The target is the nitrate/nitrite transporter NrtS from Cyanophyceae: MESVKEYLSSLTDSELRPTALRVALVVGSILFTINHGWALTQGQMSRDRWMAASMTYIVPYMVNVHGQYISRTRR

The starting design is a 92-residue minibinder: SIAALTEYLIILNEFEQSLQKRVMKKHKALMAKKAEEGEELSEEEEFGDFLKVVLEEFLIVATGAGGDPETKEDAKKLAKLAALNPDVVAAL

All structures and binding effects described here are computed predictions, and none is measured experimentally.

In the binder's first helix, Leu12 touches target Val27, Leu31 and Pro60, while Glu16 hydrogen-bonds to target Thr56 and meets Val59. The binder's loop residue Glu39 has no steady partner. What do glutamine in place of Leu12, leucine in place of Glu16 and lysine in place of Glu39 do to binding?

They enhance predicted binding, and all three are carried forward. Gln12 trades target Val27 for Val63, Leu16 lies against target Met55, Thr56 and Val59, and Lys39 stays free. Leucine probably suits this largely nonpolar patch better than a charge, though its effect is not isolated.

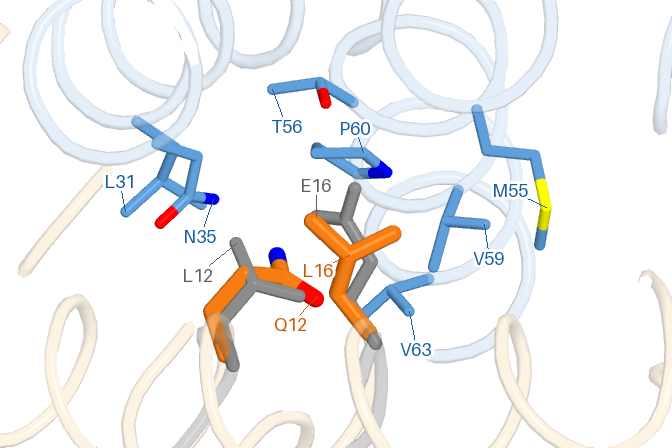
Leucine in place of Glu16 and glutamine in place of Leu12 near target Leu31, Thr56 and Val59, with old side chains gray, new ones orange and target residues blue. Only one of the repeated predictions is pictured each time, with dashes for its possible hydrogen bonds; the discussion ignores those that don't recur across predictions.

Phe50, in the binder's second helix, touches target Met51 and Met55, and the terminal Leu92 touches target Val23 and Val26. How is binding affected by leucine in place of Phe50 and tyrosine in place of Leu92?

Negatively, in the prediction, so the candidate is dropped. Leu50 keeps only target Met51, Tyr92 keeps only target Val26, and binder Leu19 loses target Met55. Poorer nonpolar coverage at either site could be responsible.

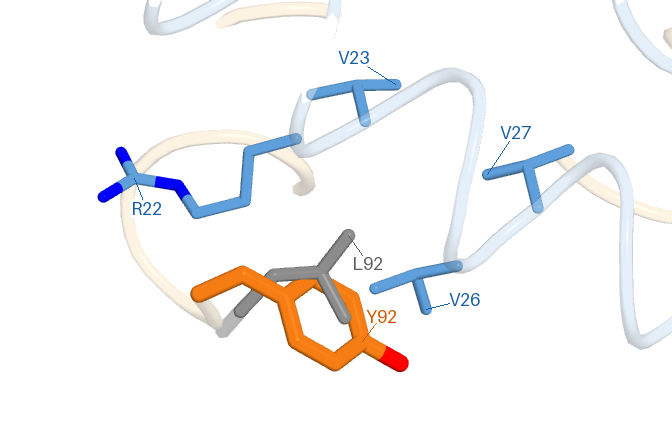
Tyrosine in place of Leu92 near target Val23 and Val26.

Binder Leu16 covers target Met55, Thr56 and Val59, while Glu46, in the second helix, forms a salt bridge with target Arg47. In what direction, if any, would valine in place of Leu16 and serine in place of Glu46 move binding?

Predicted binding stays about level, and neither mutation is kept. Val16 retains target Thr56 and Val59, while Ser46 gives up the salt bridge. This suggests that a smaller nonpolar residue can serve at 16 and that the bridge is dispensable.

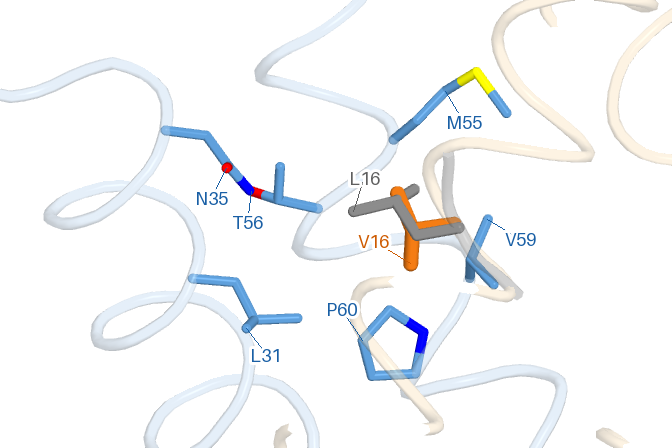
Valine in place of Leu16 near target Met55, Thr56 and Val59.

One turn beyond binder Leu16 and that same patch, Gln20 rests against target Ala52 and Met55. Do alanine in place of Leu16 and leucine in place of Gln20 reduce affinity?

Yes, computed affinity decreases, and both are discarded. Leu20 keeps glutamine's partners, but Ala16 reaches only target Val59, and binder Leu19 and Val23 also lose contacts. Alanine may be too small to fill the site, although Leu20 could share the blame.

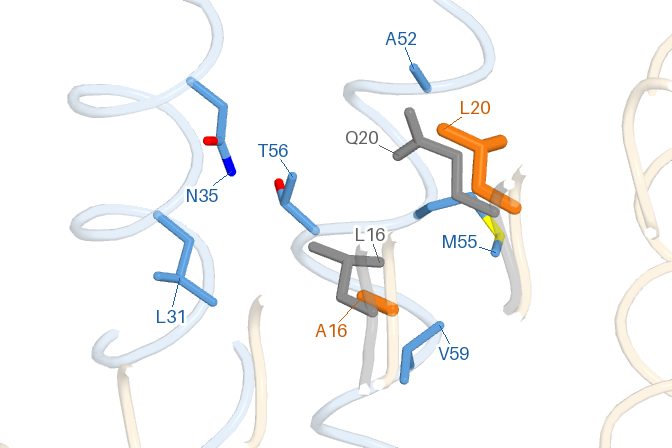
Alanine in place of Leu16 and leucine in place of Gln20 near target Ala52, Met55 and Val59.

Phe58, in the binder's second helix, touches target Met62 and Val63, while Ala82, in the third, only grazes target Gly67 and Ile70. What do tyrosine in place of Phe58 and methionine in place of Ala82 do to binding?

They enhance modelled binding and join the best design so far. Tyr58 contacts target Tyr7, Met62 and His66, hydrogen-bonding to the histidine. Met82 stretches across target Val63, His66, Gly67 and Ile70. The added hydroxyl may help, as may a long side chain filling the space beside a glycine.

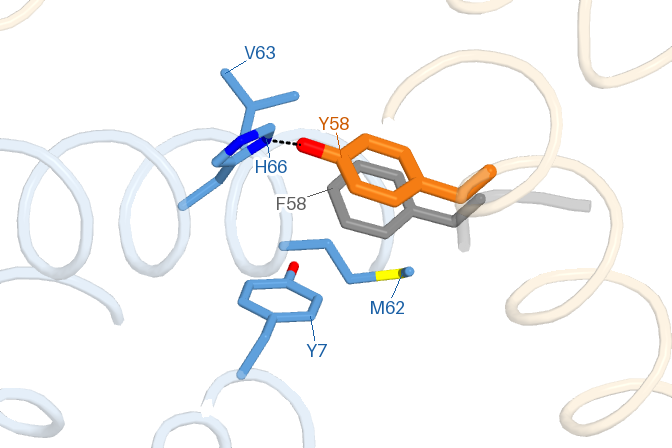
Tyrosine in place of Phe58 near target Tyr7, Met62 and His66.

Leu9, in the binder's first helix, meets target Val27, Ile30 and Leu31, while Ala62, in the second, brushes target Met1 and His66. How is binding affected by isoleucine in place of Leu9 and aspartate in place of Ala62?

It is predicted to suffer, and neither is kept. Ile9 holds only target Ile30, while Asp62 hydrogen-bonds to target His66. Stripping water from the charged aspartate may cost more than that bond returns.

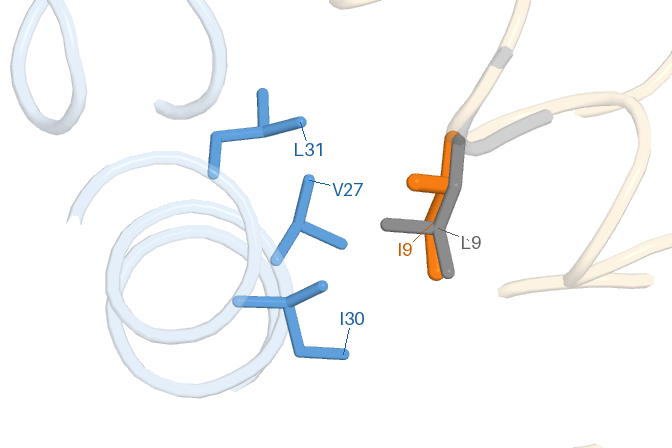
Isoleucine in place of Leu9 near target Val27, Ile30 and Leu31.

Glu43, in the binder's second helix, hardly reaches target Arg47, whereas Leu92 sits against target Val23 and Val26. Which way, if any, would proline in place of both Glu43 and Leu92 move binding?

Downward, by prediction, so the candidate is set aside. Pro43 remains marginal, Pro92 has no lasting contact, and binder Met82 loses target Val63 and Ile70. Losing the terminal nonpolar anchor is a plausible cause, though proline might also disturb the second helix.

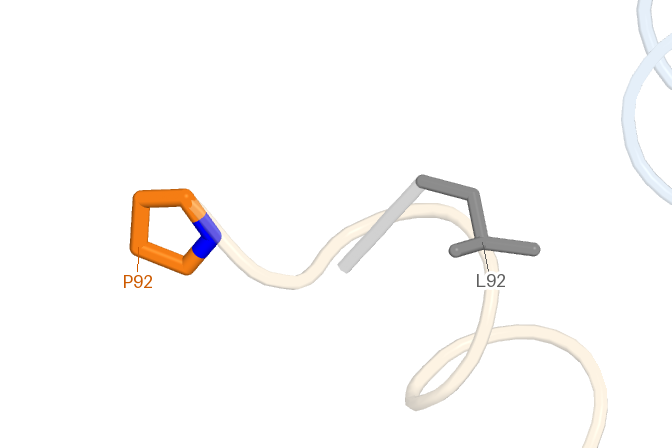
Proline in place of Leu92, with the old binder laid onto the new pose and no target residue near enough to draw.

Binder Gln12 now touches target Leu31 and Pro60, and Leu78, in the third helix, touches target Val63. Do asparagine in place of Gln12 and lysine in place of Leu78 reduce affinity?

Yes, expected affinity falls, and both are rejected. The shorter Asn12 misses target Pro60, and Lys78 meets target His66 instead of Val63, which binder Met82 also loses. Uncovering this nonpolar stretch probably contributes.

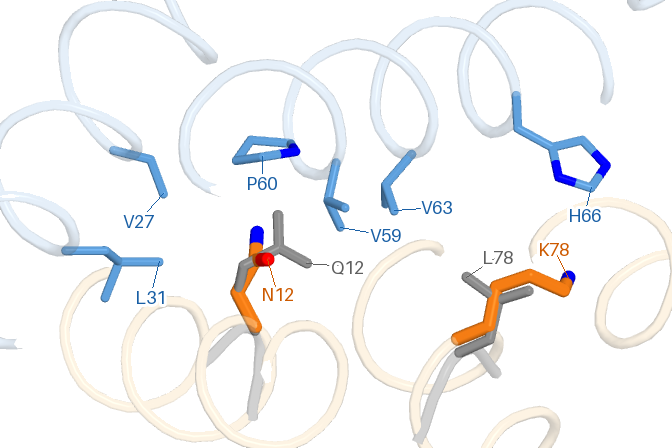
Asparagine in place of Gln12 and lysine in place of Leu78 near target Leu31, Pro60, Val63 and His66.

Binder Gln12 spans target Leu31 and Pro60, while Lys28, farther along the first helix, skims target Asp48. What do leucine in place of Gln12 and histidine in place of Lys28 do to binding?

They leave predicted binding essentially unchanged and are not adopted. Leu12 has the same partners as glutamine, and His28 hydrogen-bonds to target Asp48 without evident benefit. Reach may matter more than polarity at position 12.

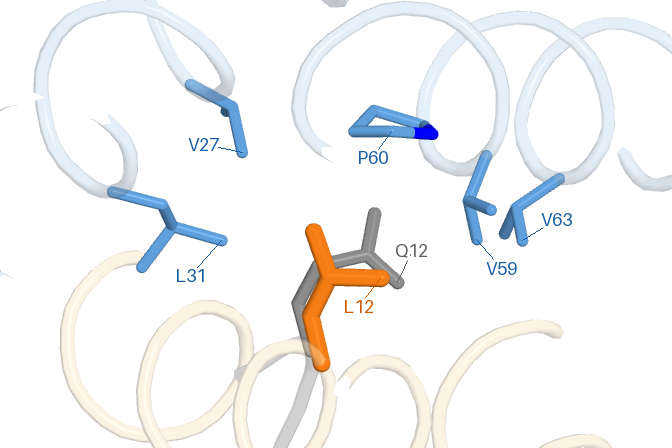
Leucine in place of Gln12 near target Leu31 and Pro60.

Binder Gln12 meets target Leu31 and Pro60, Gln20 meets target Ala52 and Met55, and Met82 covers target Val63, His66, Gly67 and Ile70. How is binding affected by leucine in place of Gln12, glutamate in place of Gln20 and alanine in place of Met82?

Negatively, as modelled, so none is kept. Leu12 and Glu20 preserve the old contacts, but Ala82 scarcely reaches the target, and binder Tyr58 leaves target His66 to hydrogen-bond with Tyr7 and the Met62 backbone. Losing methionine's bulk is a likely cause, although the new charge at 20 could contribute.

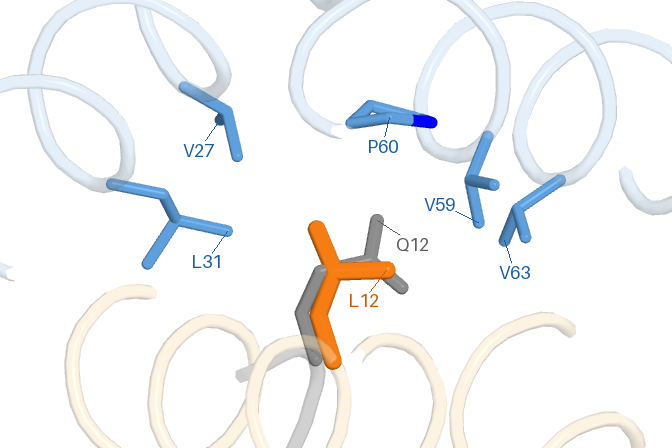
Leucine in place of Gln12 near target Val27, Leu31 and Pro60.

Binder Tyr58 engages target Tyr7, Met62 and His66, while Leu92 covers target Val23 and Val26. In what direction, if any, would leucine in place of Tyr58 and aspartate in place of Leu92 move binding?

Sharply downward in the prediction, and the candidate is dropped. Leu58 keeps only target Met62, Asp92 finds no steady partner, and binder Asn85 loses its hydrogen bond to target Asn64. Weakening two separate anchors together may explain the large loss.

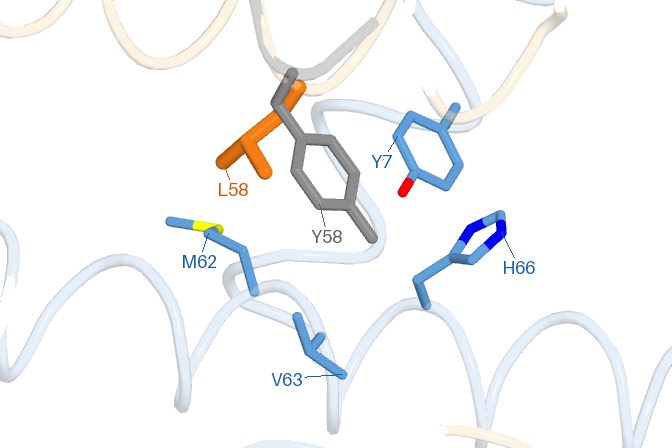
Leucine in place of Tyr58 near target Tyr7, Met62 and His66.

In the binder's first helix, Ala3 has no regular target contact and His27 leans on target Met51. Do proline in place of Ala3 and phenylalanine in place of His27 reduce affinity?

No, predicted affinity increases, and both are carried forward. Pro3 stays off the interface, Phe27 keeps target Met51, and binder Lys28 and Phe47 gain contact with target Asp48 and Met51, respectively. A nonpolar ring probably suits methionine better, though an effect of proline near the helix's start cannot be excluded.

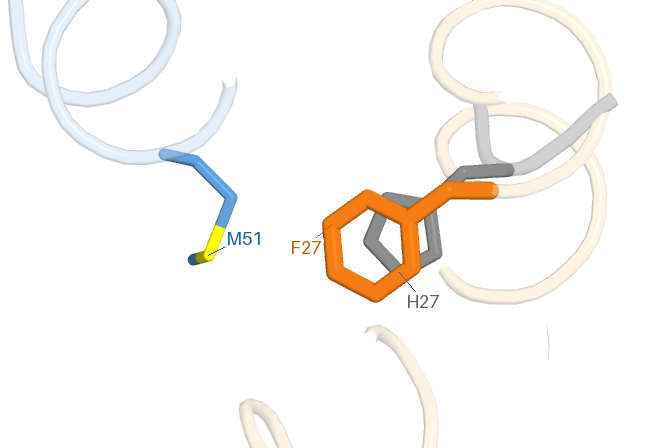
Phenylalanine in place of His27 beside target Met51.

In the same helix, binder Asn13 touches target Leu31 and hydrogen-bonds to Asn35, while binder Val23 touches target Met55. What do phenylalanine in place of Asn13 and tyrosine in place of Val23 do to binding?

They greatly impair computed binding and are discarded. Both rings keep the old partners, but the hydrogen bond disappears, binder Leu19 loses target Met55 and Val59, and binder Gln20 loses target Ala52. The bulky rings may prop the intervening helix away from the target.

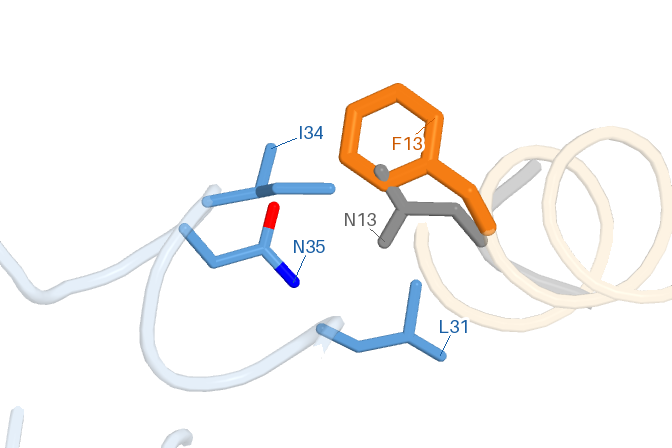
Phenylalanine in place of Asn13 near target Leu31, Ile34 and Asn35.

Leu55, in the binder's second helix, contacts target Leu8, and binder Leu78 contacts target Val63. How is binding affected by histidine in place of Leu55 and alanine in place of Leu78?

It is expected to weaken, so the best design so far stands. His55 only brushes target Tyr7, Leu11 and Met62, Ala78 falls out of contact, and binder Met82 loses target Val63. Either leucine may supply nonpolar packing that its more polar or smaller replacement cannot.

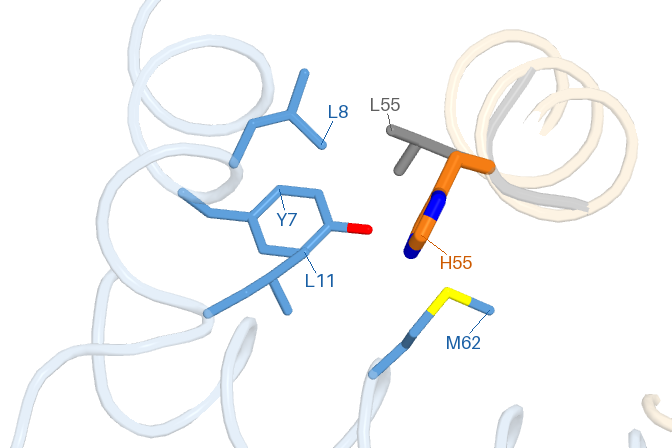
Histidine in place of Leu55 near target Tyr7, Leu8, Leu11 and Met62.

In the binder's first helix, Ile2 has no steady partner and Gln17 just grazes target Asn35. Which way, if any, would methionine in place of Ile2 and leucine in place of Gln17 move binding?

Upward, according to the prediction, and both are kept. Met2 remains free and Leu17 still only grazes target Asn35, so the contacts do not explain the gain.

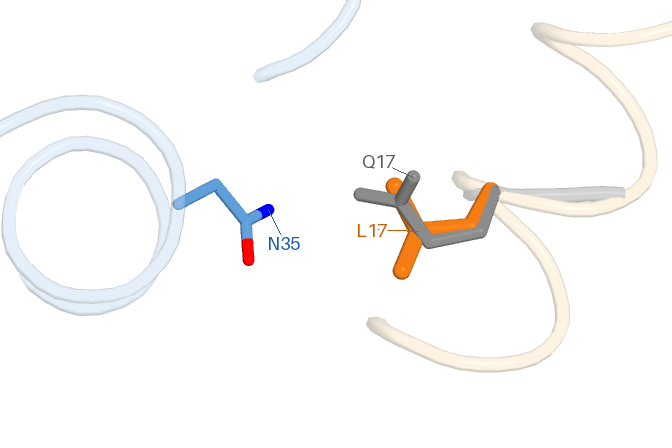
Leucine in place of Gln17 near target Asn35.

Binder Leu9 lies against target Val27, Ile30 and Leu31, and Phe47, in the second helix, against target Met51 and Ser54. Do phenylalanine in place of Leu9 and tryptophan in place of Phe47 reduce affinity?

No, modelled affinity seems steady, and neither is adopted. Both larger residues keep the same partners, while binder Leu92 loses target Val23. These sites appear to tolerate extra bulk without rewarding it.

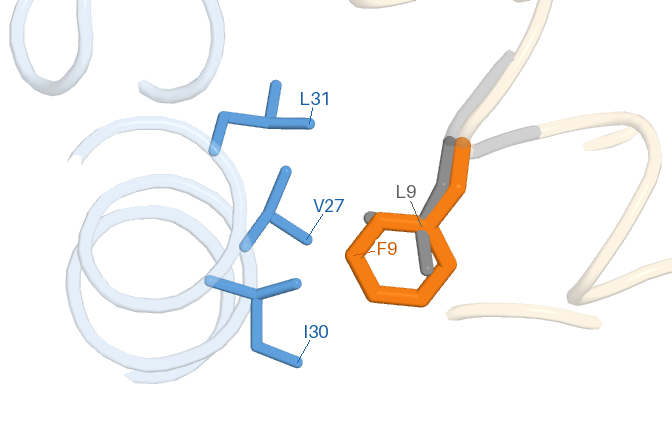
Phenylalanine in place of Leu9 near target Val27, Ile30 and Leu31.

Phe15, in the binder's first helix, touches target Val59 and Val63, while Leu59, in the second, touches target Val4 and Tyr7. What do tryptophan in place of Phe15 and lysine in place of Leu59 do to binding?

They severely impair predicted binding and are rejected. Trp15 retains its partners and Lys59 meets target Val4 and Leu8, but binder Leu19, Leu55 and Met82 all lose contacts. A charge among nonpolar residues, an oversized central ring, or both may unsettle the interface.

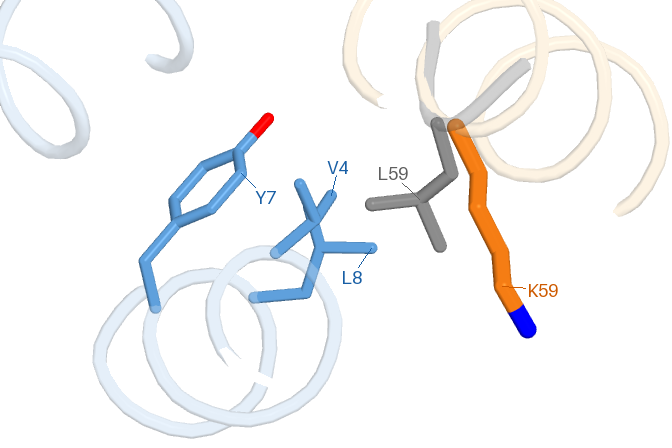
Lysine in place of Leu59 near target Val4, Tyr7 and Leu8.

Binder Leu9 contacts target Val27, Ile30 and Leu31, and binder Gln12 contacts target Leu31 and Pro60. How is binding affected by isoleucine in place of Leu9 and leucine in place of Gln12?

Hardly at all in the prediction, and neither is kept. Ile9 again holds only target Ile30, Leu12 preserves glutamine's partners, and binder Phe15, Leu19 and Leu78 shed contacts without apparent cost. Isoleucine thus seems tolerated, which points to Asp62 as the likelier liability in the earlier pairing.

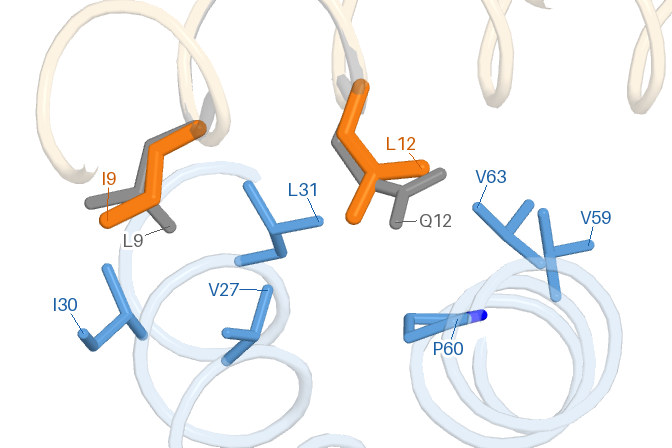
Leucine in place of Gln12 and isoleucine in place of Leu9 near target Ile30, Leu31 and Pro60.

The best design overall carries Met2, Pro3, Gln12, Leu16, Leu17, Phe27, Lys39, Tyr58 and Met82. It is predicted to bind far better than the starting design, with a confidently modelled interface.

Its sequence is: SMPALTEYLIIQNEFLLSLQKRVMKKFKALMAKKAEEGKELSEEEEFGDFLKVVLEEYLIVATGAGGDPETKEDAKKLAKLMALNPDVVAAL

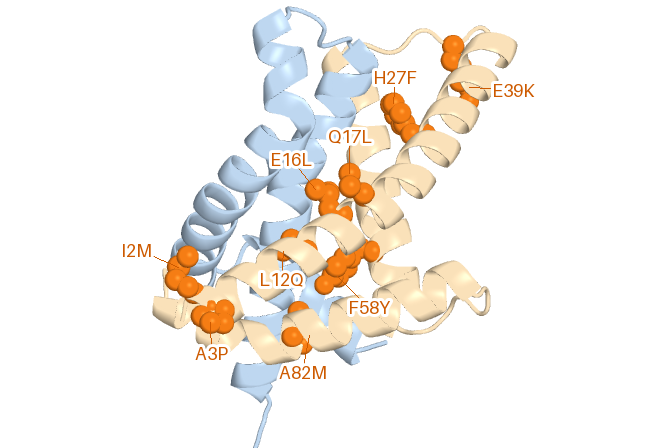
The final complex, with the target pale blue, the binder pale orange and side chains that differ from the start as orange spheres.

The predictions favor broad nonpolar coverage of this target's helices. On the binder's first helix, that means a medium-sized nonpolar residue at 16, with Phe15 and Leu19, over target Met55, Val59 and Val63, and phenylalanine at 27 against target Met51. On the second, they favor Phe50 across target Met51 and Met55, leucines at 55 and 59 facing target Val4, Tyr7 and Leu8, and a hydrogen-bonding tyrosine at 58 beside target His66. Farther along, they favor Leu78 on target Val63, a long methionine at 82 beside target Gly67 and Ile70, and Leu92 on target Val23 and Val26. Binder Asn13 and Asn85 supply hydrogen bonds to target Asn35 and Asn64.

Because the mutations come in groups, individual preferences remain inferences. Binder positions 9, 28, 46 and 47 appear tolerant, and 12 accepts glutamine or leucine. The predictions disfavor alanine at 16, 78 or 82, leucine replacing the rings at 50 or 58, added bulk at 13, 15 or 23, and charges at 59, 62, 78 or 92.